Nanobody variants against the NAD-binding domain of S-adenosyl-L-homocysteine hydrolase

The target is the NAD-binding domain of S-adenosyl-L-homocysteine hydrolase from Opisthokonta.

Target sequence: MAASKPAFKVADIGLAEFGRKEIIIAENEMPGLMAMREKYGPSKPLKGARIAGCLHMTIQTAVLIETLVELGAEVQWSSCNIFSTQDHAAAAIAAAGVPVYAWKGETDEEYEWCIEQVS

Starting nanobody, the first reference: QVQLQESGGGLVQAGGSLRLSCAASGGTLGILSTGWFRQAPGKEREFVAASRRSGRTTYYADSVRGRFTISRDNAKNTVYLEMNSLKPEDTAVYYCAASDLVTADVDSEKKYKFWGQGTQVTVSS

A model of the two together, with the target as the first chain:
């Protein structure tokens, strides 16, 4: 029996508060995504979708992830490269209850492990 | 720790209006989703309305859609439930709730971490 996967894995969950403040700022700079939440959020057009994402885990990606969840999707996420992760973005998303497996400076083995956790 | 306090409940005639307030302390509503739930005597607590932290996306139970409006004033750290066209069936204790989770399940009380003590609304016929 393989060990159960953790609910998330990030460099430092203590960064969640700073990450959240940055996400809120970024939301003001991404009006298209915010308009989609407002117009389509109540109808949950992505209800039943399971999305496993592998893209740079940045503040902007965090806004996208939260948009997908608000539209009804179940989301899990890993970074697509070992240097691109903003650790405070990863922490904020993990604290908001989304499975995320990403940190800056992963080894190649850790990177593969993170990808294996999503989906 | 976020604390929530409801006010504005009372007795009102059917067809009337009432505005509930929920003031938050120990944290900011600007980073929290909020919801209103209610529990009538002998019934399970049920979802009424929810607002995402921005206030731009709101949700309503079918039984209150078009009659109730959830809103928020982040500067006052307060969320409101404006209740119009009240019916005797709306009689209940109304609870304010908040969550730091992002979730599609805004109508699930299990997703809310912080709860007020409730305020009684009684609608007489």
């Amino acid at each position: 029996m393989a060990a159960s996967k953790p609910a998330f894995k990030v460099a430092d969950i203590g960064l969640a508060e700073f990450g959240r403040k940055e996400i809120i700022i970024a939301e003001n700079e991404m009006p298209g995504l915010m308009a989609m939440r407002e117009k389509y959020g109540p109808s949950k057009p992505l209800k039943g979708a399971r999305i496993a994402g592998c893209l740079h885990m940045t503040i902007q990606t965090a806004v996208l992830i939260e948009t997908l969840v608000e539209l009804g999707a179940e989301v899990q996420w890993s970074s697509c490269n070992i240097f691109s992760t903003q650790d405070h973005a990863a922490a904020a998303i993990a604290a908001a209850g989304v499975p995320v497996y990403a940190w800056k400076g992963e080894t190649d083995e850790e990177y593969e492990w993170c990808i294996e956790q999503v989906s | 720790q976020v604390q929530l306090q409801e006010s504005g409940g009372g007795l009102v005639q059917a067809g009337g209006s009432l505005r509930l307030s929920c003031a938050a302390s120990g944290g900011t509503l600007g980073i929290l989703s909020t919801g209103w739930f209610r529990q009538a005597p002998g019934k399970e607590r049920e979802f009424v309305a929810a607002s995402r932290r921005s206030g731009r996306t709101t949700y309503y139970a079918d039984s209150v859609r078009g009659r109730f409006t959830i809103s928020r004033d982040n500067a006052k750290n307060t969320v409101y439930l404006e209740m119009n066209s009240l019916k005797p069936e709306d009689t209940a204790v109304y609870y304010c709730a908040a969550s730091d989770l992002v979730t599609a399940d805004v109508d699930s009380e299990k997703k809310y971490k912080f709860w007020g003590q409730g305020t009684q609304v009684t609608v007489s016929s």

Every structure and outcome below is computed, and no experiment has tested any of them; residues are numbered sequentially along each chain.

Q: Thr57 sits in the binder's CDR2, where its side chain hydrogen-bonds to the backbone of the target's Arg37 and rests against Gly41 and Pro42. Is binding to the target diminished in the Thr57 to Tyr variant?

A: Yes, it is predicted to be greatly diminished, so the starting design remains the reference. The model finds no dependable placement for the variant, which leaves no new contacts to read. A likely reason is size: a small side chain gives way to a large aromatic one in a spot that is already in contact.

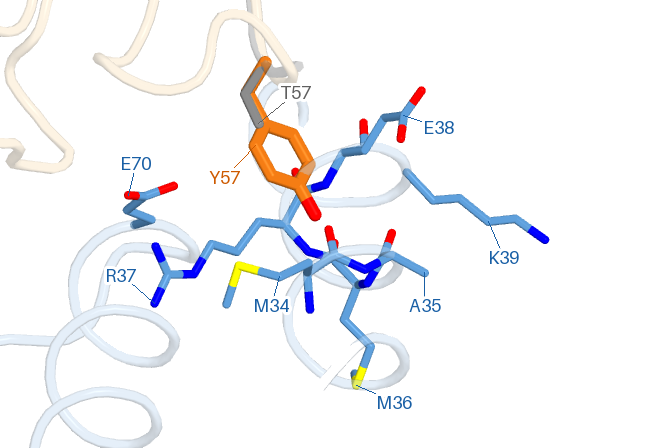
Close-up of Thr57 to Tyr, laid onto the earlier design's pose, with the old side chain in gray, the new one in orange and target residues including Arg37 and Glu38 in blue. Here and below, any dashes link polar atoms that lie close in one sampled model; the description keeps to bonds found in a majority of the models.

Q: Val102, in CDR3, nestles against the target's Glu66, Val69 and Ala96, and pairs backbone to backbone with Ala96. How would binding shift if the binder took on Val102 to Ile?

A: It would probably weaken, and by a large margin; the reference stays. Again the model settles on no reliable pose. Isoleucine is just as greasy as valine but slightly larger, so the pocket may simply have no room to spare.

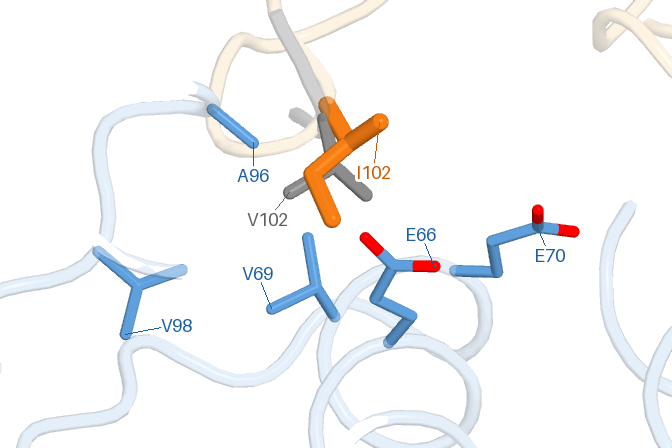
Close-up of Val102 to Ile, with the target's Glu66, Val69, Glu70, Ala96 and Val98.

Q: Back at Thr57, with its hydrogen bond to the Arg37 backbone and its contacts with Gly41 and Pro42, the mutation is now Thr57 to Trp. Does it compromise binding relative to the reference?

A: Yes, severely, according to the prediction, and the reference is unchanged. No trustworthy pose emerges here either. Tryptophan, like tyrosine, is a bulky aromatic, which fits the idea that this position favors a compact side chain.

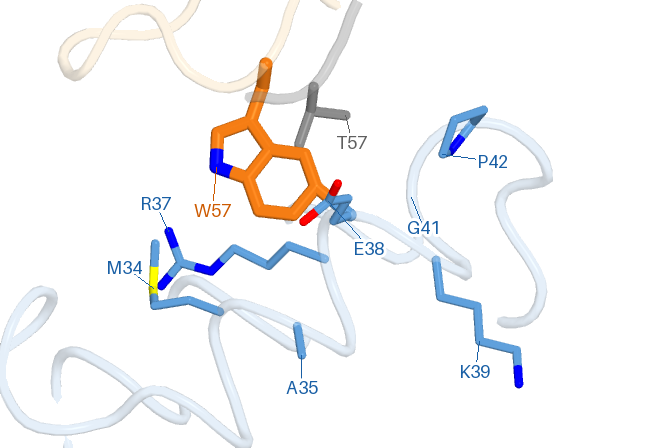
Close-up of Thr57 to Trp, with target residues including Arg37, Glu38, Gly41 and Pro42.

Q: Gly55, also in CDR2, has no lasting contact with the target. Is binding preserved in the Gly55 to Tyr variant?

A: Preserved and improved, by the model's reckoning, and this variant becomes the new reference. Curiously, Tyr55 makes no steady target contact itself. The changes are elsewhere: Ile31 now meets Glu17, Arg53 meets Arg20 and Ala104 meets Glu70, while Arg56, Thr57 and Tyr59 each give up a contact. The tyrosine may act indirectly, through the shape of the loop, but the contacts don't settle it.

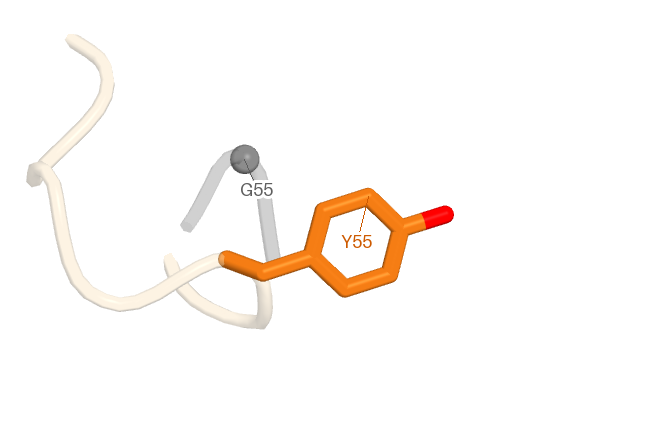
Close-up of Gly55 to Tyr, with the old binder laid onto the new pose; no target residue is close enough to be drawn.

Q: Ala104, in CDR3, lies against the target's Lys44 and Glu70. Tag the Ala104 to Asn variant with one of: better, worse, tie.

A: Worse, and by a wide predicted margin, so the Tyr55 design stays the reference. The variant's placement is too uncertain to interpret. Asparagine is larger and more polar than alanine, and either property could be the problem.

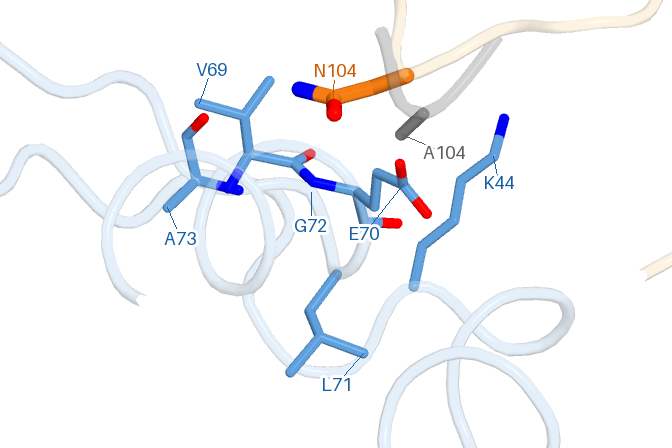
Close-up of Ala104 to Asn, laid onto the earlier design's pose, with target residues including Lys44, Glu70 and Gly72.

Q: I'm planning to introduce Ile31 to Arg in CDR1, where the isoleucine touches the target's Glu17, Arg20 and Ile24. What happens to binding?

A: Binding is expected to drop sharply, and the reference holds. There is no well-defined pose to inspect. Arginine could in principle attract Glu17, but it also brings a positive charge towards Arg20 and gives up a greasy partner for Ile24, which may outweigh that.

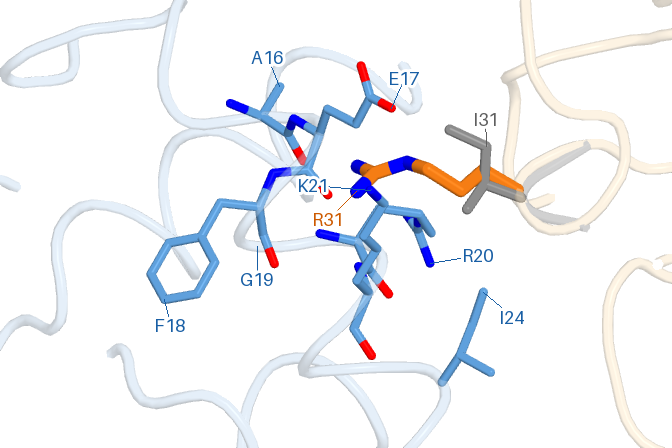
Close-up of Ile31 to Arg, laid onto the earlier design's pose, with target residues including Glu17, Arg20 and Ile24.

Q: Asp100, in CDR3, only grazes the target's Ala95 and Ala96. Is binding diminished in the Asp100 to Arg variant?

A: Yes, a large loss is predicted, and the reference is kept. The model can't place this variant with confidence. The mutation reverses the charge and lengthens the side chain, but such slight original contacts don't explain so large an effect.

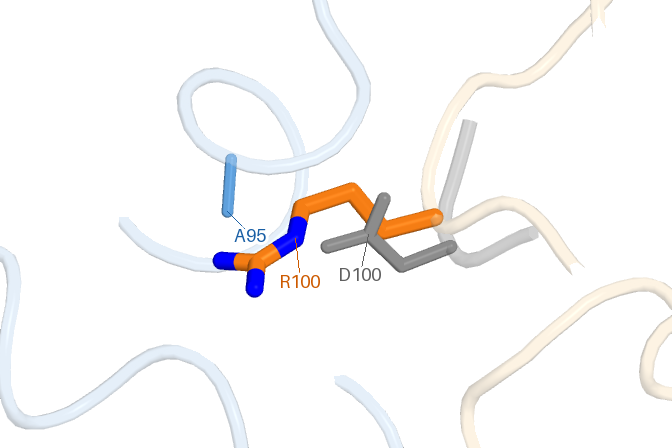
Close-up of Asp100 to Arg, with the target's Ala95.

Q: Ala104 comes up again, still resting on Lys44 and Glu70. How would binding shift if the binder took on Ala104 to Gln?

A: It would likely weaken a great deal, leaving the reference in place. As with asparagine, the modelled pose is unreliable. Glutamine is also larger and more polar than alanine, so the same inference applies.

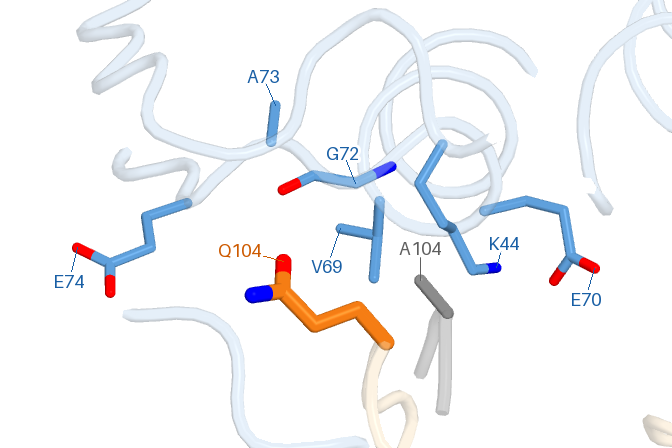
Close-up of Ala104 to Gln, with target residues including Lys44, Glu70 and Gly72.

Q: Leu29, in CDR1, makes no steady contact with the target. Does Leu29 to Tyr compromise binding relative to the reference?

A: No, it's a large predicted improvement, and the variant becomes the reference. The whole pose shifts. Tyr29 now lies against the target's Lys21, Leu32 reaches Arg20, Ser54 reaches Arg37 and Tyr55 reaches Glu38, while Ile31 loses Glu17, Arg20 and Ile24. A tyrosine can pair a broad aromatic face with a polar end, which plausibly suits this charged surface better than leucine does.

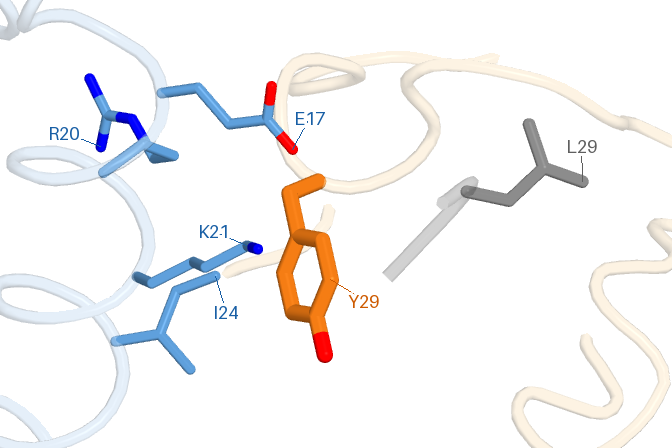
Close-up of Leu29 to Tyr, with the old binder laid onto the new pose and the target's Glu17, Arg20, Lys21 and Ile24.

Q: Thr103, in CDR3, sits against the target's Gly97 and Val98. Is binding preserved in the Thr103 to Ile variant?

A: No, it's predicted to be reduced, and the Tyr29 design remains the reference. Ile103 leaves Gly97 and Val98 and has only fleeting contact with Val69 and Glu70. Ala104 gains a backbone hydrogen bond to Lys44, but Ser54 loses Arg37 and Tyr55 loses Glu38 and Pro42. The greasier, bulkier side chain seems a poorer match for threonine's place.

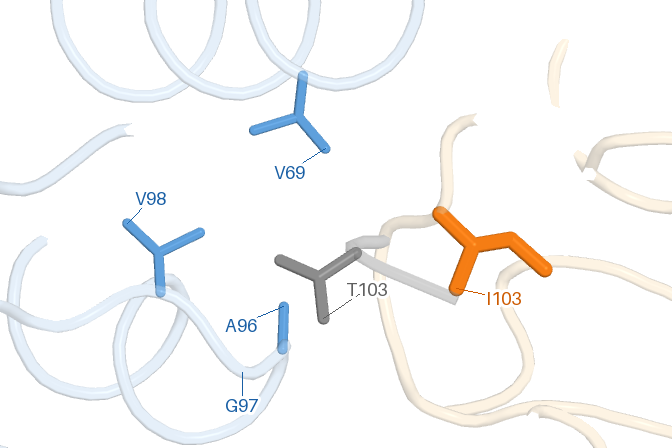
Close-up of Thr103 to Ile, with the target's Val69, Ala96, Gly97 and Val98.

Q: In the shifted pose, Ala104 has no steady target contact. Tag the Ala104 to Asn variant, now retried on this reference: better, worse or tie?

A: Worse, again by a large predicted margin, so the reference stands. This time there is a pose to read, and Asn104 actually gains contacts: it touches Lys44 and Gly72 and hydrogen-bonds to the Gly72 backbone. Meanwhile Ser54 loses Arg37, Tyr55 loses Pro42 and Thr57 loses a backbone hydrogen bond to Glu38. The larger polar side chain may win its local contacts at the expense of CDR2.

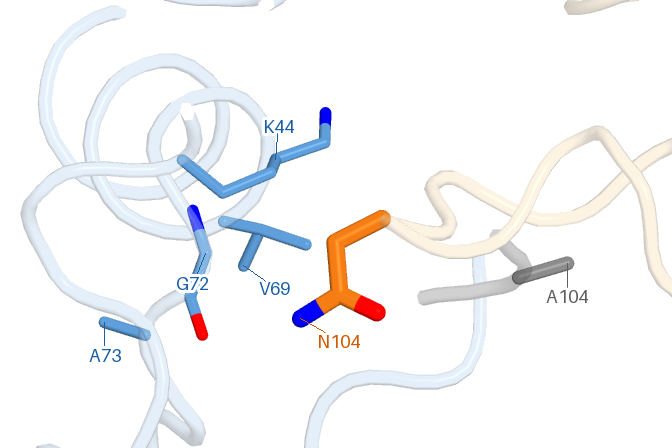
Close-up of Ala104 to Asn, with the old binder laid onto the new pose and the target's Lys44, Val69, Gly72 and Ala73.

Q: I'm planning to introduce Arg52 to Lys in CDR2, where the arginine forms a salt bridge with the target's Glu70. What happens to binding?

A: Binding is predicted to increase, and this variant becomes the reference. Lys52 keeps the salt bridge, as its positive charge would suggest. Around it, Tyr55 gains a hydrogen bond to Glu70, Thr57 gains one to the Glu38 backbone and Tyr59 gains Gly41, while Tyr29 loses Lys21, Ser54 loses Arg37 and Tyr55 loses Pro42. The smaller lysine may leave its neighbors more room.

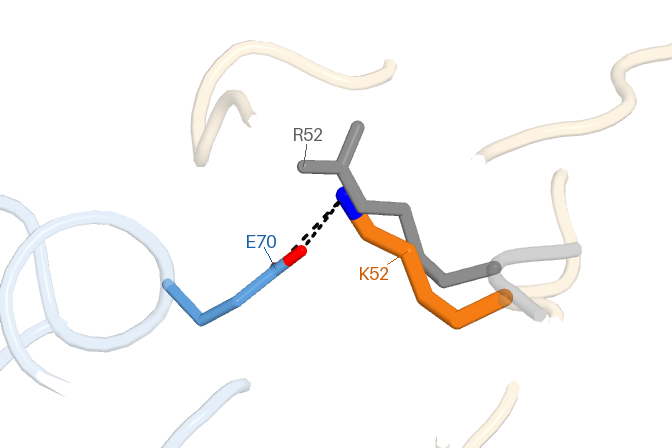
Close-up of Arg52 to Lys, with the target's Glu70.

Q: Tyr59, at the far end of CDR2, lies over the target's Gly41 and Pro42. Is binding diminished in the Tyr59 to Pro variant?

A: Yes, the model predicts a loss, and the Lys52 design stays the reference. Pro59 has no steady target contact. Tyr29 swaps Arg20 for Lys21, and Tyr55 loses its hold on Glu70. Proline lacks the broad aromatic ring that covers Gly41 and Pro42, which is probably part of the cost.

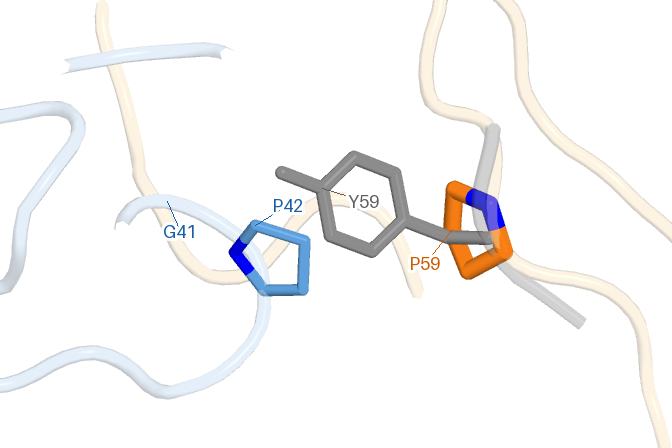
Close-up of Tyr59 to Pro, with the target's Gly41 and Pro42.

Q: Ala104 now touches Lys44 and makes a backbone hydrogen bond to it. How would binding shift if the binder took on Ala104 to Gly?

A: It would probably weaken, so the reference is retained. Gly104 loses both interactions with Lys44. Thr57 also loses its hydrogen bond to the Glu38 backbone, Tyr59 loses Gly41, and Lys52 ends up near the like-charged Lys44, although Thr103 gains Gly97. Without a side chain, glycine offers less to touch and is more flexible, which may loosen this part of CDR3.

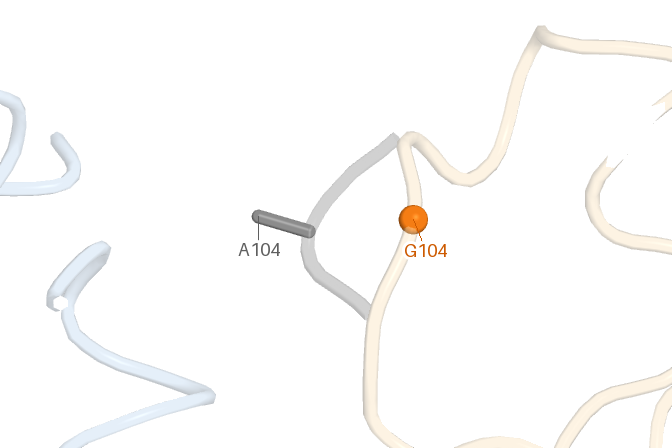
Close-up of Ala104 to Gly, with the old binder laid onto the new pose; no target residue is close enough to be drawn.

Q: Leu101, in CDR3, brushes the target's Ala95, Ala96 and Gly97. Does Leu101 to Met compromise binding relative to the reference?

A: Yes, the prediction is worse, and the reference is unchanged. Met101 makes firmer contact with Ala96, while Tyr59 loses Gly41. Both side chains are greasy, and these contacts don't clearly explain the loss.

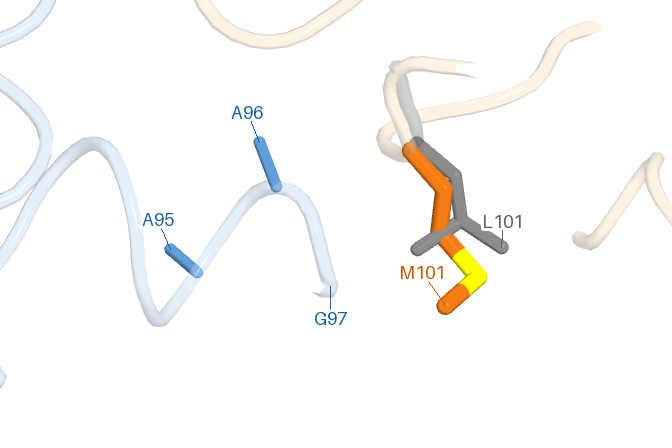
Close-up of Leu101 to Met, with the target's Ala95, Ala96 and Gly97.

Q: Leu32, in CDR1, rests on the target's Arg20. Is binding preserved in the Leu32 to Gly variant?

A: No, it's predicted to fall steeply, and the reference remains. The model gives no pose worth interpreting. Glycine removes the entire greasy side chain, so lost contact with Arg20 is a reasonable suspect.

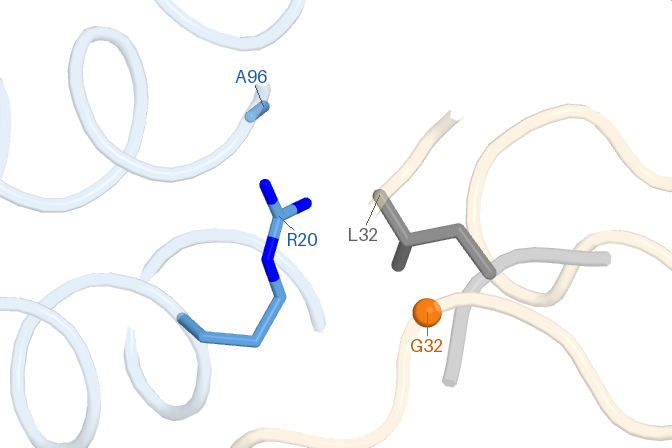
Close-up of Leu32 to Gly, with the target's Arg20 and Ala96.

Q: Leu32, with the same contact to Arg20, is now mutated the other way in size. Tag the Leu32 to Tyr variant: better, worse or tie?

A: Worse, with another large predicted drop, and the reference is kept. Its pose is equally unclear. Since both a much smaller and a larger side chain fail in the model, this position may need something close to leucine in size.

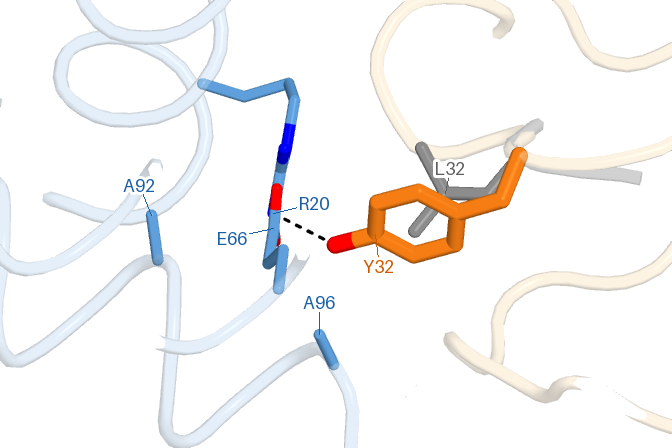
Close-up of Leu32 to Tyr, with the target's Arg20, Glu66, Ala92 and Ala96.

The overall best is therefore the Lys52 design, which carries Leu29 to Tyr, Arg52 to Lys and Gly55 to Tyr, and is predicted to bind far better than the starting nanobody.

Final sequence: QVQLQESGGGLVQAGGSLRLSCAASGGTYGILSTGWFRQAPGKEREFVAASKRSYRTTYYADSVRGRFTISRDNAKNTVYLEMNSLKPEDTAVYYCAASDLVTADVDSEKKYKFWGQGTQVTVSS

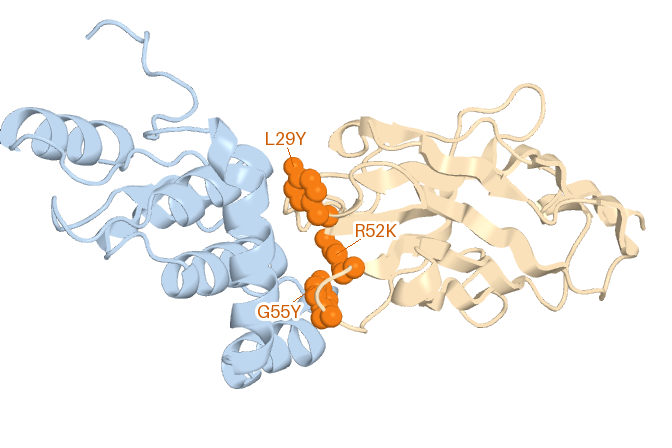
The whole final complex, with the target in pale blue, the binder in pale orange and the side chains that differ from the start as orange spheres.

What does this target want from a binder? The predictions favor a CDR2 that spans the charged stretch from Glu70 to Glu38 and on to Pro42. Position 52 wants a positive charge for Glu70, with lysine preferred to arginine. Tyrosine is favored at 55, where it ends up touching Arg37, Glu38 and Glu70, and at 59, where proline loses the cover over Gly41 and Pro42. Position 57 wants to stay small and able to hydrogen-bond; both large aromatics fail there.

In CDR1, tyrosine at 29 and leucine at 32 meet the target around Arg20. In CDR3, valine at 102 fits against Glu66, Val69 and Ala96, and even one step up in size is predicted to hurt. Alanine suits 104: glycine is worse, and the larger polar residues are much worse. Threonine at 103 and leucine at 101 are also better left alone.

The predictions advise against extra bulk at 57 and 102, and against arginine at 31 or 100, though both of those were tried before the pose shifted. New contacts are no guarantee either, since asparagine at 104 gains several and still ranks far lower.